# Antibody mutations against a surface-adhesin protein E-like target

The target is a surface-adhesin protein E-like domain-containing protein from Burkholderiales.

Target sequence: MKRLILPLVLICLSATASAQWTPVIVDEMVITYIDRNTLRGPRDKSGLVRMWWLMDYQLVQIADERGYFSRLHHSEFDCKGQRMRLLSVALLSEHMGLGEVVFEDPVPRKWTPVQDQSFQDALRDIACINY

Starting antibody Fv, numbered sequentially along each chain: VH: DVQLQESGPSLVKPSQTLSLTCSVTGDSITSRAWSWIRKFPGNRLEYMGFVMIGGSIYYNPSLKSRISITRDTSKNQYYLDLNSVTTEDTATYYCANFNFDYWGQGTLVTVSA VL: DIVLTQSPATLSVTPGNSVSLSCRASQSVKDFLHWYQQKSHESPRLLIKYANELQSGIPSRFSGSGSGTDFTLSINSVETEDFGMYFCQQVLFVPFTFGGGTKLEIK

Predicted structure:
């Protein structure tokens, strides 16, 4: 069965190639990107949307004496309610989610309210634009 | 005090490349992020793109792959190149910092056969 | 792209009277909205940042209000040097976009 070798190689290449980072929010030090591929297709009726999003820093950031340039998030947004949660986070040693994983937390966190006018509120608007 | 000055040709032929320079004095070009903006006849303003402190670039998708923004830290200058221009690129071009509190005087570029 | 609609397109006013200029966004930009003045043959001049923060060196007769999608620039007791174009700009989402402008002219 050739499924294990060929599909794994194609899946790995497809996964790295399928991440299509779109810049959405910018300040002088950070460009915030979303993965537009996670916004494709019909929304379900739950009103919950998951989105990969990335912060890419202009200057090195320090966590526990280790340097990183990008922060990769997977978050869930409640488009019916004003709340979101972090599903996973990773800090990457290079720009644009590349390089070594400096830190990661794959454990989904509890729902938190989204404060009006906040950065998180702007992200929720983006994730929920088609809901 | 920070000052910006645009320079470059005032007339460019269609299909050519429009190239502009912004000269910055009063601050190091690597201490801020810098923008290009243009104003068309009829008072329509368009944000074109920026170069960030660390050298990262953003381009307005409306300009697709026609635009290039670069900088030269040794000359304290940053640049705009706009390829394959048409008469619709006739505008006054401004350089400005990212926070928009410092602007150059603007330079009118006419694209005409 | 976020569309900013300014109204009215032209506003005629007698010096000494007060005016309000409107900017409406096609989706919420929170409070990430700037106001500019541009006189003939000059570059844009930042007046108000983040909806209501008066820029240093700008006279206090200028003020801004609003959030989300509806924003107002107010000029209390218009002076002759205030005539010209006024633009709003959203700076929350890239690409940053500008309104079409309001021309303030003498009545």
């Amino acid at each position: 069965m050739k499924r294990l070798i060929l599909p794994l190689v194609l899946i790995c290449l497809s996964a790295t190639a399928s991440a299509q980072w779109t810049p959405v929010i910018v300040d002088e030090m950070v460009i915030t990107y979303i993965d537009r591929n996670t916004l494709r297709g019909p929304r379900d009726k739950s009103g919950l949307v998951r989105m990969w999003w990335l912060m890419d820093y202009q200057l090195v950031q320090i966590a526990d004496e280790r340097g990183y340039f990008s922060r990769l998030h997977h978050s869930e947004f409640d488009c019916k309610g004003q709340r979101m949660r972090l599903l996973s986070v990773a800090l990457l040693s290079e720009h644009m989610g590349l390089g070594e994983v400096v830190f990661e937390d794959p454990v989904p966190r509890k729902w938190t309210p989204v404060q009006d006018q906040s950065f998180q509120d702007a992200l929720r608007d983006i994730a929920c634009i088609n809901y | 005090d920070v000052q910006l000055q645009e320079s470059g040709p005032s007339l460019v032929k269609p299909s050519q490349t429009l190239s502009l320079t912004c000269s910055v004095t009063g601050d190091s070009i690597t201490s801020r992020a810098w923008s290009w903006i243009r104003k068309f006849p009829g008072n329509r303003l368009e944000y074109m793109g920026f170069v960030m402190i660390g050298g990262s670039i953003y381009y307005n998708p409306s300009l697709k792959s026609r635009i290039s923004i670069t900088r030269d830290t040794s000359k304290n200058q940053y640049y705009l190149d706009l390829n394959s221009v048409t008469t619709e690129d006739t505008a006054t071009y401004y350089c400005a910092n990212f926070n928009f509190d410092y602007w150059g005087q603007g330079t009118l570029v006419t694209v005409s056969a | 792209d976020i569309v900013l609609t300014q109204s009215p397109a032209t506003l005629s006013v007698t010096p000494g009277n007060s005016v309000s200029l409107s900017c409406r966004a096609s989706q919420s930009v929170k409070d990430f909205l700037h106001w500019y003045q541009q006189k003939s043959h000059e570059s844009p001049r930042l007046l108000i940042k983040y909806a209501n923060e008066l820029q240093s060196g700008i006279p206090s007769r200028f003020s801004g209000s609003g959030s989300g999608t509806d924003f107002t620039l107010s000029i209390n007791s218009v002076e002759t040097e205030d005539f010209g174009m006024y633009f709003c700009q959203q700076v929350l989402f890239v690409p940053f976009t500008f309104g079409g402008g309001t021309k303030l002219e003498i009545k």

No antibody here has been made or tested; all structures and binding effects are predictions.

## CDR-H2 and the edge of CDR-L1

Q: Heavy-chain Ser56 hydrogen-bonds to target Gln58, heavy-chain Tyr58 rests on target Pro23, and light-chain Ser28 grazes target Asp125. What does heavy-chain Ser56Gly + heavy-chain Tyr58Met + light-chain Ser28Thr do?

A: Predicted affinity is much lower, with no reliable binding pose. Losing the serine hydroxyl or the aromatic ring could be responsible, but the effects cannot be separated.

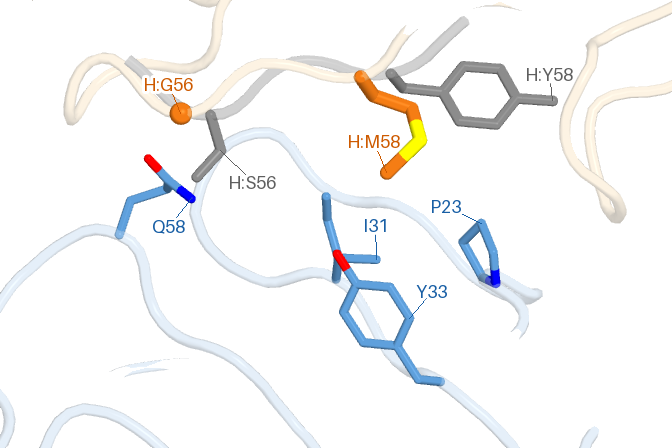
Heavy-chain Ser56Gly + Tyr58Met near target Pro23 and Gln58, with old side chains gray, new ones orange and target residues blue. Dashes in these pictures mark polar contacts in a single prediction; the text counts only contacts that most of the models share.

Q: The backbone of heavy-chain Gly54 also hydrogen-bonds to target Gln58. How does heavy-chain Gly54Leu + light-chain Ser28Ile fare?

A: The pair is predicted to impair binding severely, and its placement is uncertain. Leucine may strain a turn suited to glycine, though isoleucine could contribute.

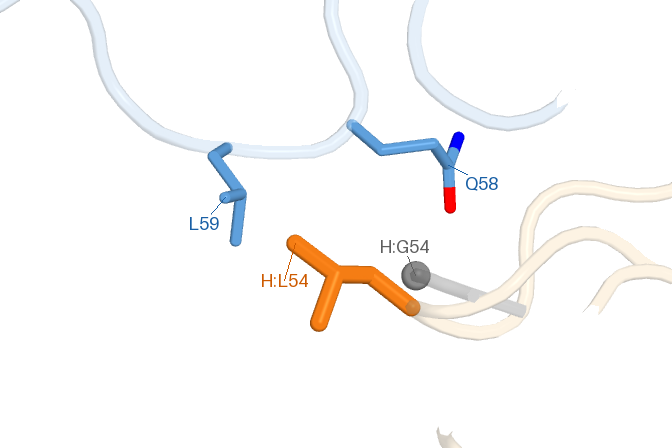
Heavy-chain Gly54Leu beside target Gln58 and Leu59.

Q: Heavy-chain Phe50 lies against target Val26 and Ile31. What follows from heavy-chain Phe50Leu alone?

A: Predicted affinity falls sharply, and no convincing complex emerges. Leucine is still hydrophobic, so this patch probably needs the ring's reach or flat shape.

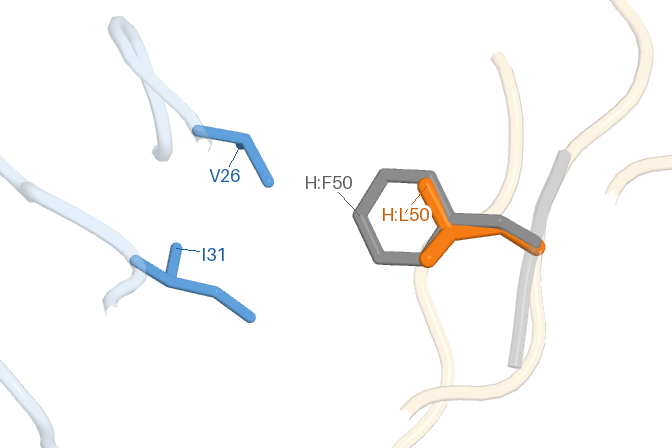
Heavy-chain Phe50Leu, laid onto the parent's pose, near target Val26 and Ile31.

Q: What about heavy-chain Gly54Asp, again at the backbone contact with target Gln58?

A: This candidate is predicted to impair binding greatly and cannot be placed reliably. Aspartate adds charge and restricts the backbone, and either may disturb the turn.

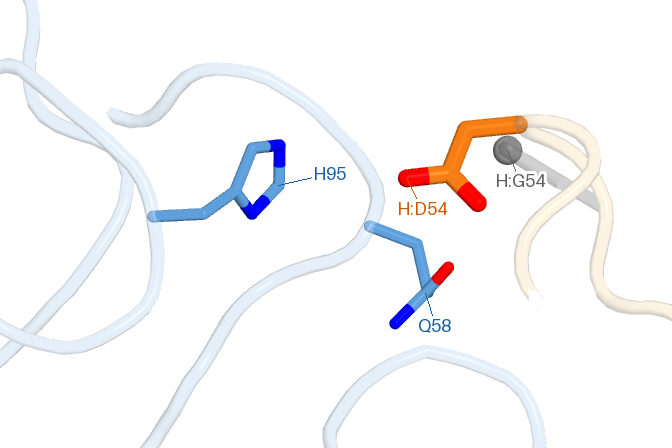
Heavy-chain Gly54Asp near target Gln58 and His95.

## The light-chain loops and the CDR-H2 turn

Q: Light-chain Phe93, in CDR-L3, nestles against target Ile25, Ala122 and Ile126. What does light-chain Phe93Tyr change?

A: Predicted affinity is higher, and this candidate becomes the parent. The ring keeps those contacts and gains a hydrogen bond to the backbone of target Ala122. The added hydroxyl likely explains the improvement.

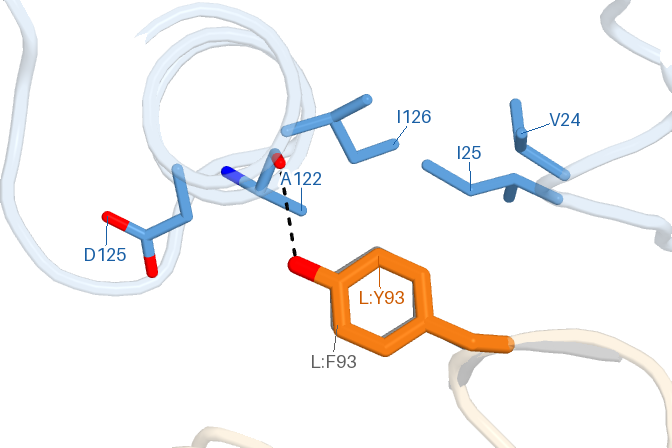
Light-chain Phe93Tyr among target Ile25, Ala122 and Ile126.

Q: On this parent, what happens when heavy-chain Gly54Leu alone alters the residue whose backbone binds target Gln58?

A: It is predicted to impair binding. Leucine keeps the hydrogen bond and touches target Gln58 and Leu59, but heavy-chain Met52 loses contact with target Val26. A side chain here may shift the loop at a net cost.

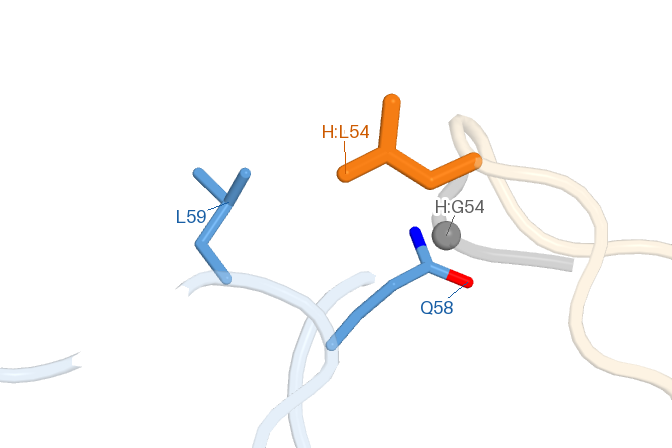
Heavy-chain Gly54Leu with target Gln58 and Leu59.

Q: Light-chain Asp31 only brushes target Gln117, as light-chain Phe96 does target Val26. How does light-chain Asp31Asn + Phe96Tyr compare?

A: The pair is predicted to improve binding and is carried forward. Light-chain Asn31 makes a backbone hydrogen bond with target Gln117, and light-chain Tyr96 bonds to the backbone of target Val26. Either could help, as could removing a negative charge near an acidic target helix.

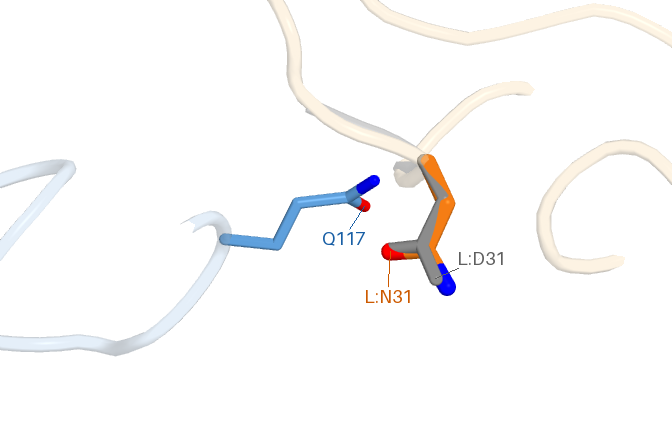
Light-chain Asp31Asn beside target Gln117.

Q: Heavy-chain Ile53 skims target Glu28, Met29 and Gln58, while light-chain Asn31 and Tyr93 hydrogen-bond to target Gln117 and Ala122, respectively. What comes of heavy-chain Ile53Lys + light-chain Asn31Asp + light-chain Tyr93Phe?

A: Predicted affinity is far lower, without a dependable pose. Undoing two previously adopted mutations plausibly hurts, and the lysine's share is unknown.

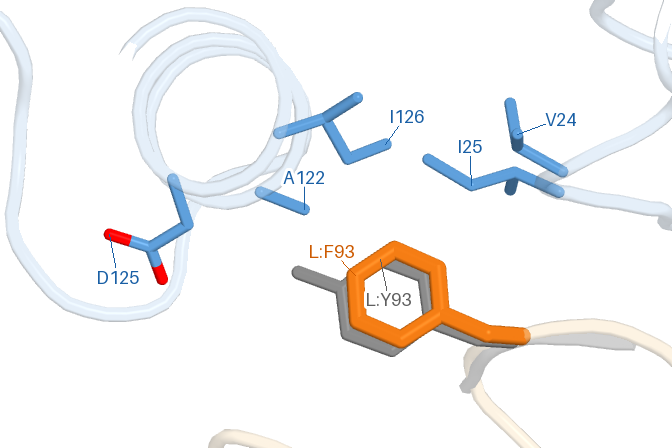
Light-chain Tyr93Phe near target Ile25, Ala122 and Ile126.

Q: Light-chain Ser28 scarcely reaches target Asp125. What is the effect of light-chain Ser28Arg?

A: Predicted affinity is about the same, so the parent stays. Arginine forms salt bridges with target Asp121 and Asp125, but light-chain Lys30 already pairs with both, so more positive charge may add little.

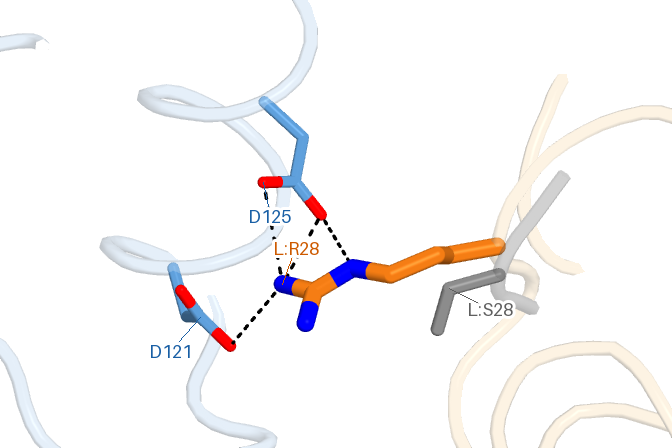
Light-chain Ser28Arg with target Asp121 and Asp125.

## Around heavy-chain position 52

Q: Heavy-chain Met52 spans target Val26, Glu28, Met29, Val30, Ile31 and Gln58. Heavy-chain Ser56 bonds to target Gln58, and light-chain Leu92 touches target Ala122. How does heavy-chain Met52Phe + heavy-chain Ser56Lys + light-chain Leu92Phe fare?

A: It is predicted to impair binding badly, leaving no trustworthy pose. All three side chains grow, so crowding is plausible, as is a cost from losing the serine hydroxyl.

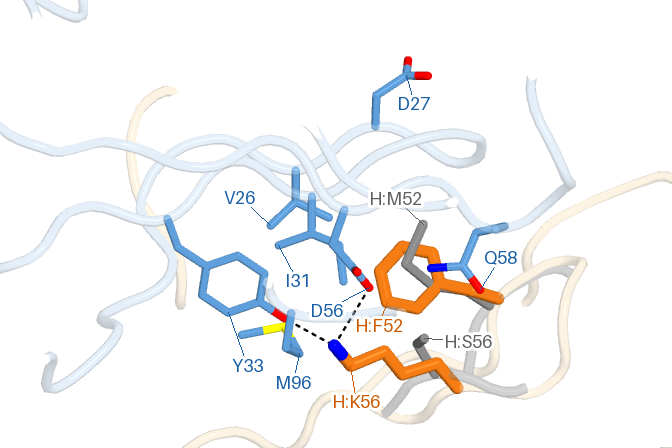
Heavy-chain Met52Phe + Ser56Lys near target Val26, Ile31 and Gln58.

Q: Heavy-chain Ala33 grazes target Glu28. Light-chain Lys30, besides its salt bridges, contacts target Gln117 and Ala122. What does heavy-chain Ala33Gly + heavy-chain Met52Leu + light-chain Lys30Leu do?

A: Predicted affinity is essentially unchanged, and the parent is kept. Heavy-chain Gly33 makes a backbone hydrogen bond with target Glu28, and heavy-chain Leu52 retains methionine's contacts except target Met29 and Val30. Heavy-chain Phe50 and Ile53 gain packing, while the salt bridges and light-chain Asn31's hydrogen bond disappear. Gains and losses may cancel.

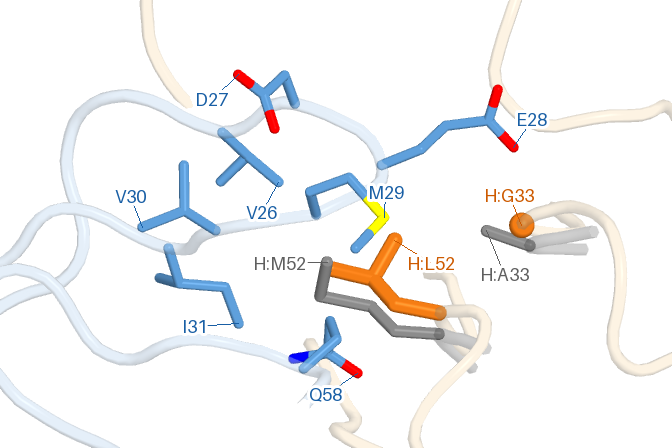
Heavy-chain Ala33Gly + Met52Leu near target Val26, Glu28 and Ile31.

Q: Heavy-chain Ile57 has no lasting target contact, whereas light-chain Asn31 bonds to target Gln117. What about heavy-chain Met52Leu + heavy-chain Ile57Thr + light-chain Asn31His?

A: Predicted affinity is higher, making this the new parent. Heavy-chain Leu52 contacts target Val26, Glu28, Ile31 and Gln58, and heavy-chain Ala33 now settles against target Glu28. Light-chain His31 keeps the backbone hydrogen bond, and heavy-chain Thr57 stays clear of the target. These modest shifts do not reveal which mutation helps.

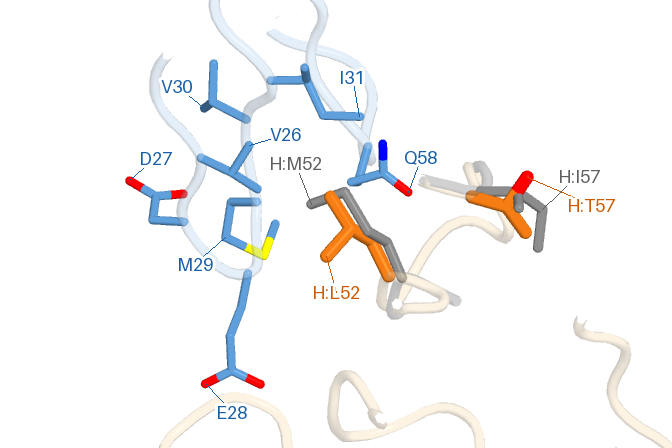
Heavy-chain Met52Leu + Ile57Thr with target Val26, Glu28, Ile31 and Gln58.

## The CDR3 loops and their neighbours

Q: Light-chain Val94 contacts target Pro23, Val24 and Val26, pairing backbones with Val24. Heavy-chain Arg32 brushes target Glu28, and heavy-chain Gly54 bonds to target Gln58. What results from heavy-chain Arg32Tyr + heavy-chain Gly54Leu + light-chain Val94Tyr?

A: Predicted affinity drops steeply, and the pose is unresolved. Heavy-chain Gly54Leu was already unfavorable alone, and a bulky tyrosine might also disrupt the backbone pairing.

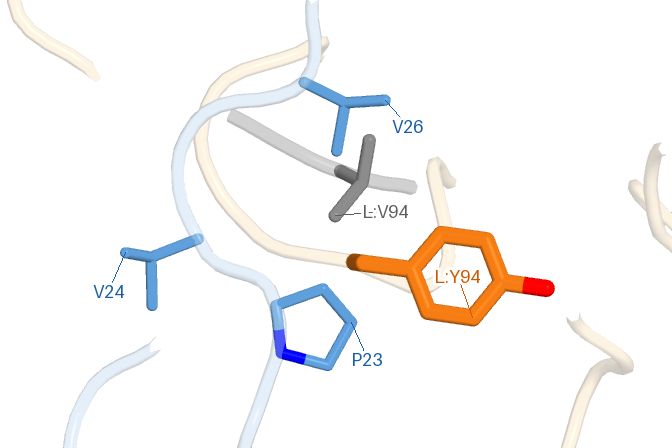
Light-chain Val94Tyr near target Pro23, Val24 and Val26.

Q: Heavy-chain Gly55 makes a backbone hydrogen bond with target Gln58, light-chain Lys30 pairs with target Asp121 and Asp125, and light-chain Tyr96 now only skims target Val26. How does heavy-chain Gly55Thr + light-chain Lys30Ser + light-chain Tyr96Met compare?

A: The combination is predicted to impair binding greatly. Heavy-chain Thr55 loses the hydrogen bond, light-chain Ser30 trades the salt bridges for a hydrogen bond to target Asp125, and light-chain Met96 makes no stable contact. Light-chain Tyr93 also loses target Ile25 and its bond to target Ala122. Despite some new contacts nearby, this suggests an unfavorable rearrangement.

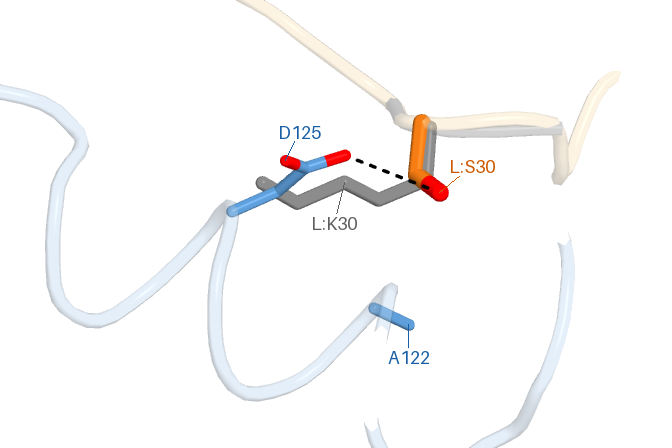
Light-chain Lys30Ser near target Ala122 and Asp125, with the parent laid onto the candidate's pose.

Q: Heavy-chain Phe98 lies along target Val26, Asp27 and Glu28, heavy-chain Ile53 touches target Glu28, and light-chain Tyr96 grazes target Val26. What does heavy-chain Ile53Leu + heavy-chain Phe98Trp + light-chain Tyr96Lys do?

A: Predicted affinity is lower, so the parent stands. Tryptophan keeps the same partners, leucine additionally reaches target Met29, and lysine finds no steady partner. Heavy-chain Asn99 loses its hydrogen bond to target Glu28, perhaps displaced by the larger ring next door, though no mutation is isolated.

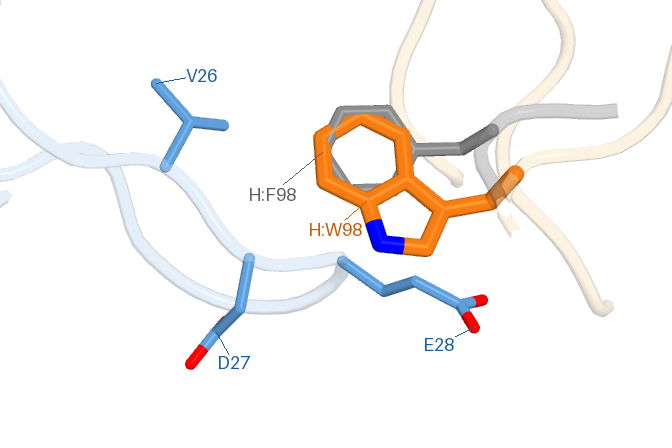
Heavy-chain Phe98Trp along target Val26, Asp27 and Glu28.

## What the target wants

The best design carries heavy-chain Met52Leu + Ile57Thr and light-chain Asp31His + Phe93Tyr + Phe96Tyr. Its modelled interface is confident, and its predicted affinity is far higher than the starting antibody's.

Final sequence: VH: DVQLQESGPSLVKPSQTLSLTCSVTGDSITSRAWSWIRKFPGNRLEYMGFVLIGGSTYYNPSLKSRISITRDTSKNQYYLDLNSVTTEDTATYYCANFNFDYWGQGTLVTVSA VL: DIVLTQSPATLSVTPGNSVSLSCRASQSVKHFLHWYQQKSHESPRLLIKYANELQSGIPSRFSGSGSGTDFTLSINSVETEDFGMYFCQQVLYVPYTFGGGTKLEIK

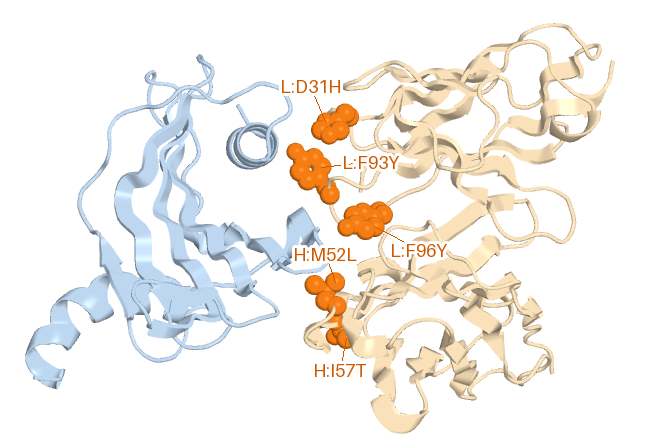
The final complex, with the target pale blue, the antibody pale orange and side chains that differ from the start as orange spheres.

The predictions favor hydrophobic cover for the target strand around Val26: phenylalanine at heavy-chain 50 and 98, tyrosine at heavy-chain 58, leucine or methionine at heavy-chain 52, and a compact valine at light-chain 94. Target Glu28 takes a hydrogen bond from heavy-chain Asn99, and target Gln58 suits the small heavy-chain Gly54, Gly55 and Ser56.

On the target's helical side, the predictions favor tyrosine at light-chain 93, which combines packing with a hydrogen bond. Light-chain Lys30 complements the target's aspartates, although one candidate holds level without it. Histidine or asparagine at light-chain 31 and tyrosine at light-chain 96 have support only from combined mutations.

The clearest things to avoid are leucine at heavy-chain 50 and leucine or aspartate at heavy-chain 54. Extra contacts, including salt bridges from light-chain 28, do not by themselves raise predicted affinity.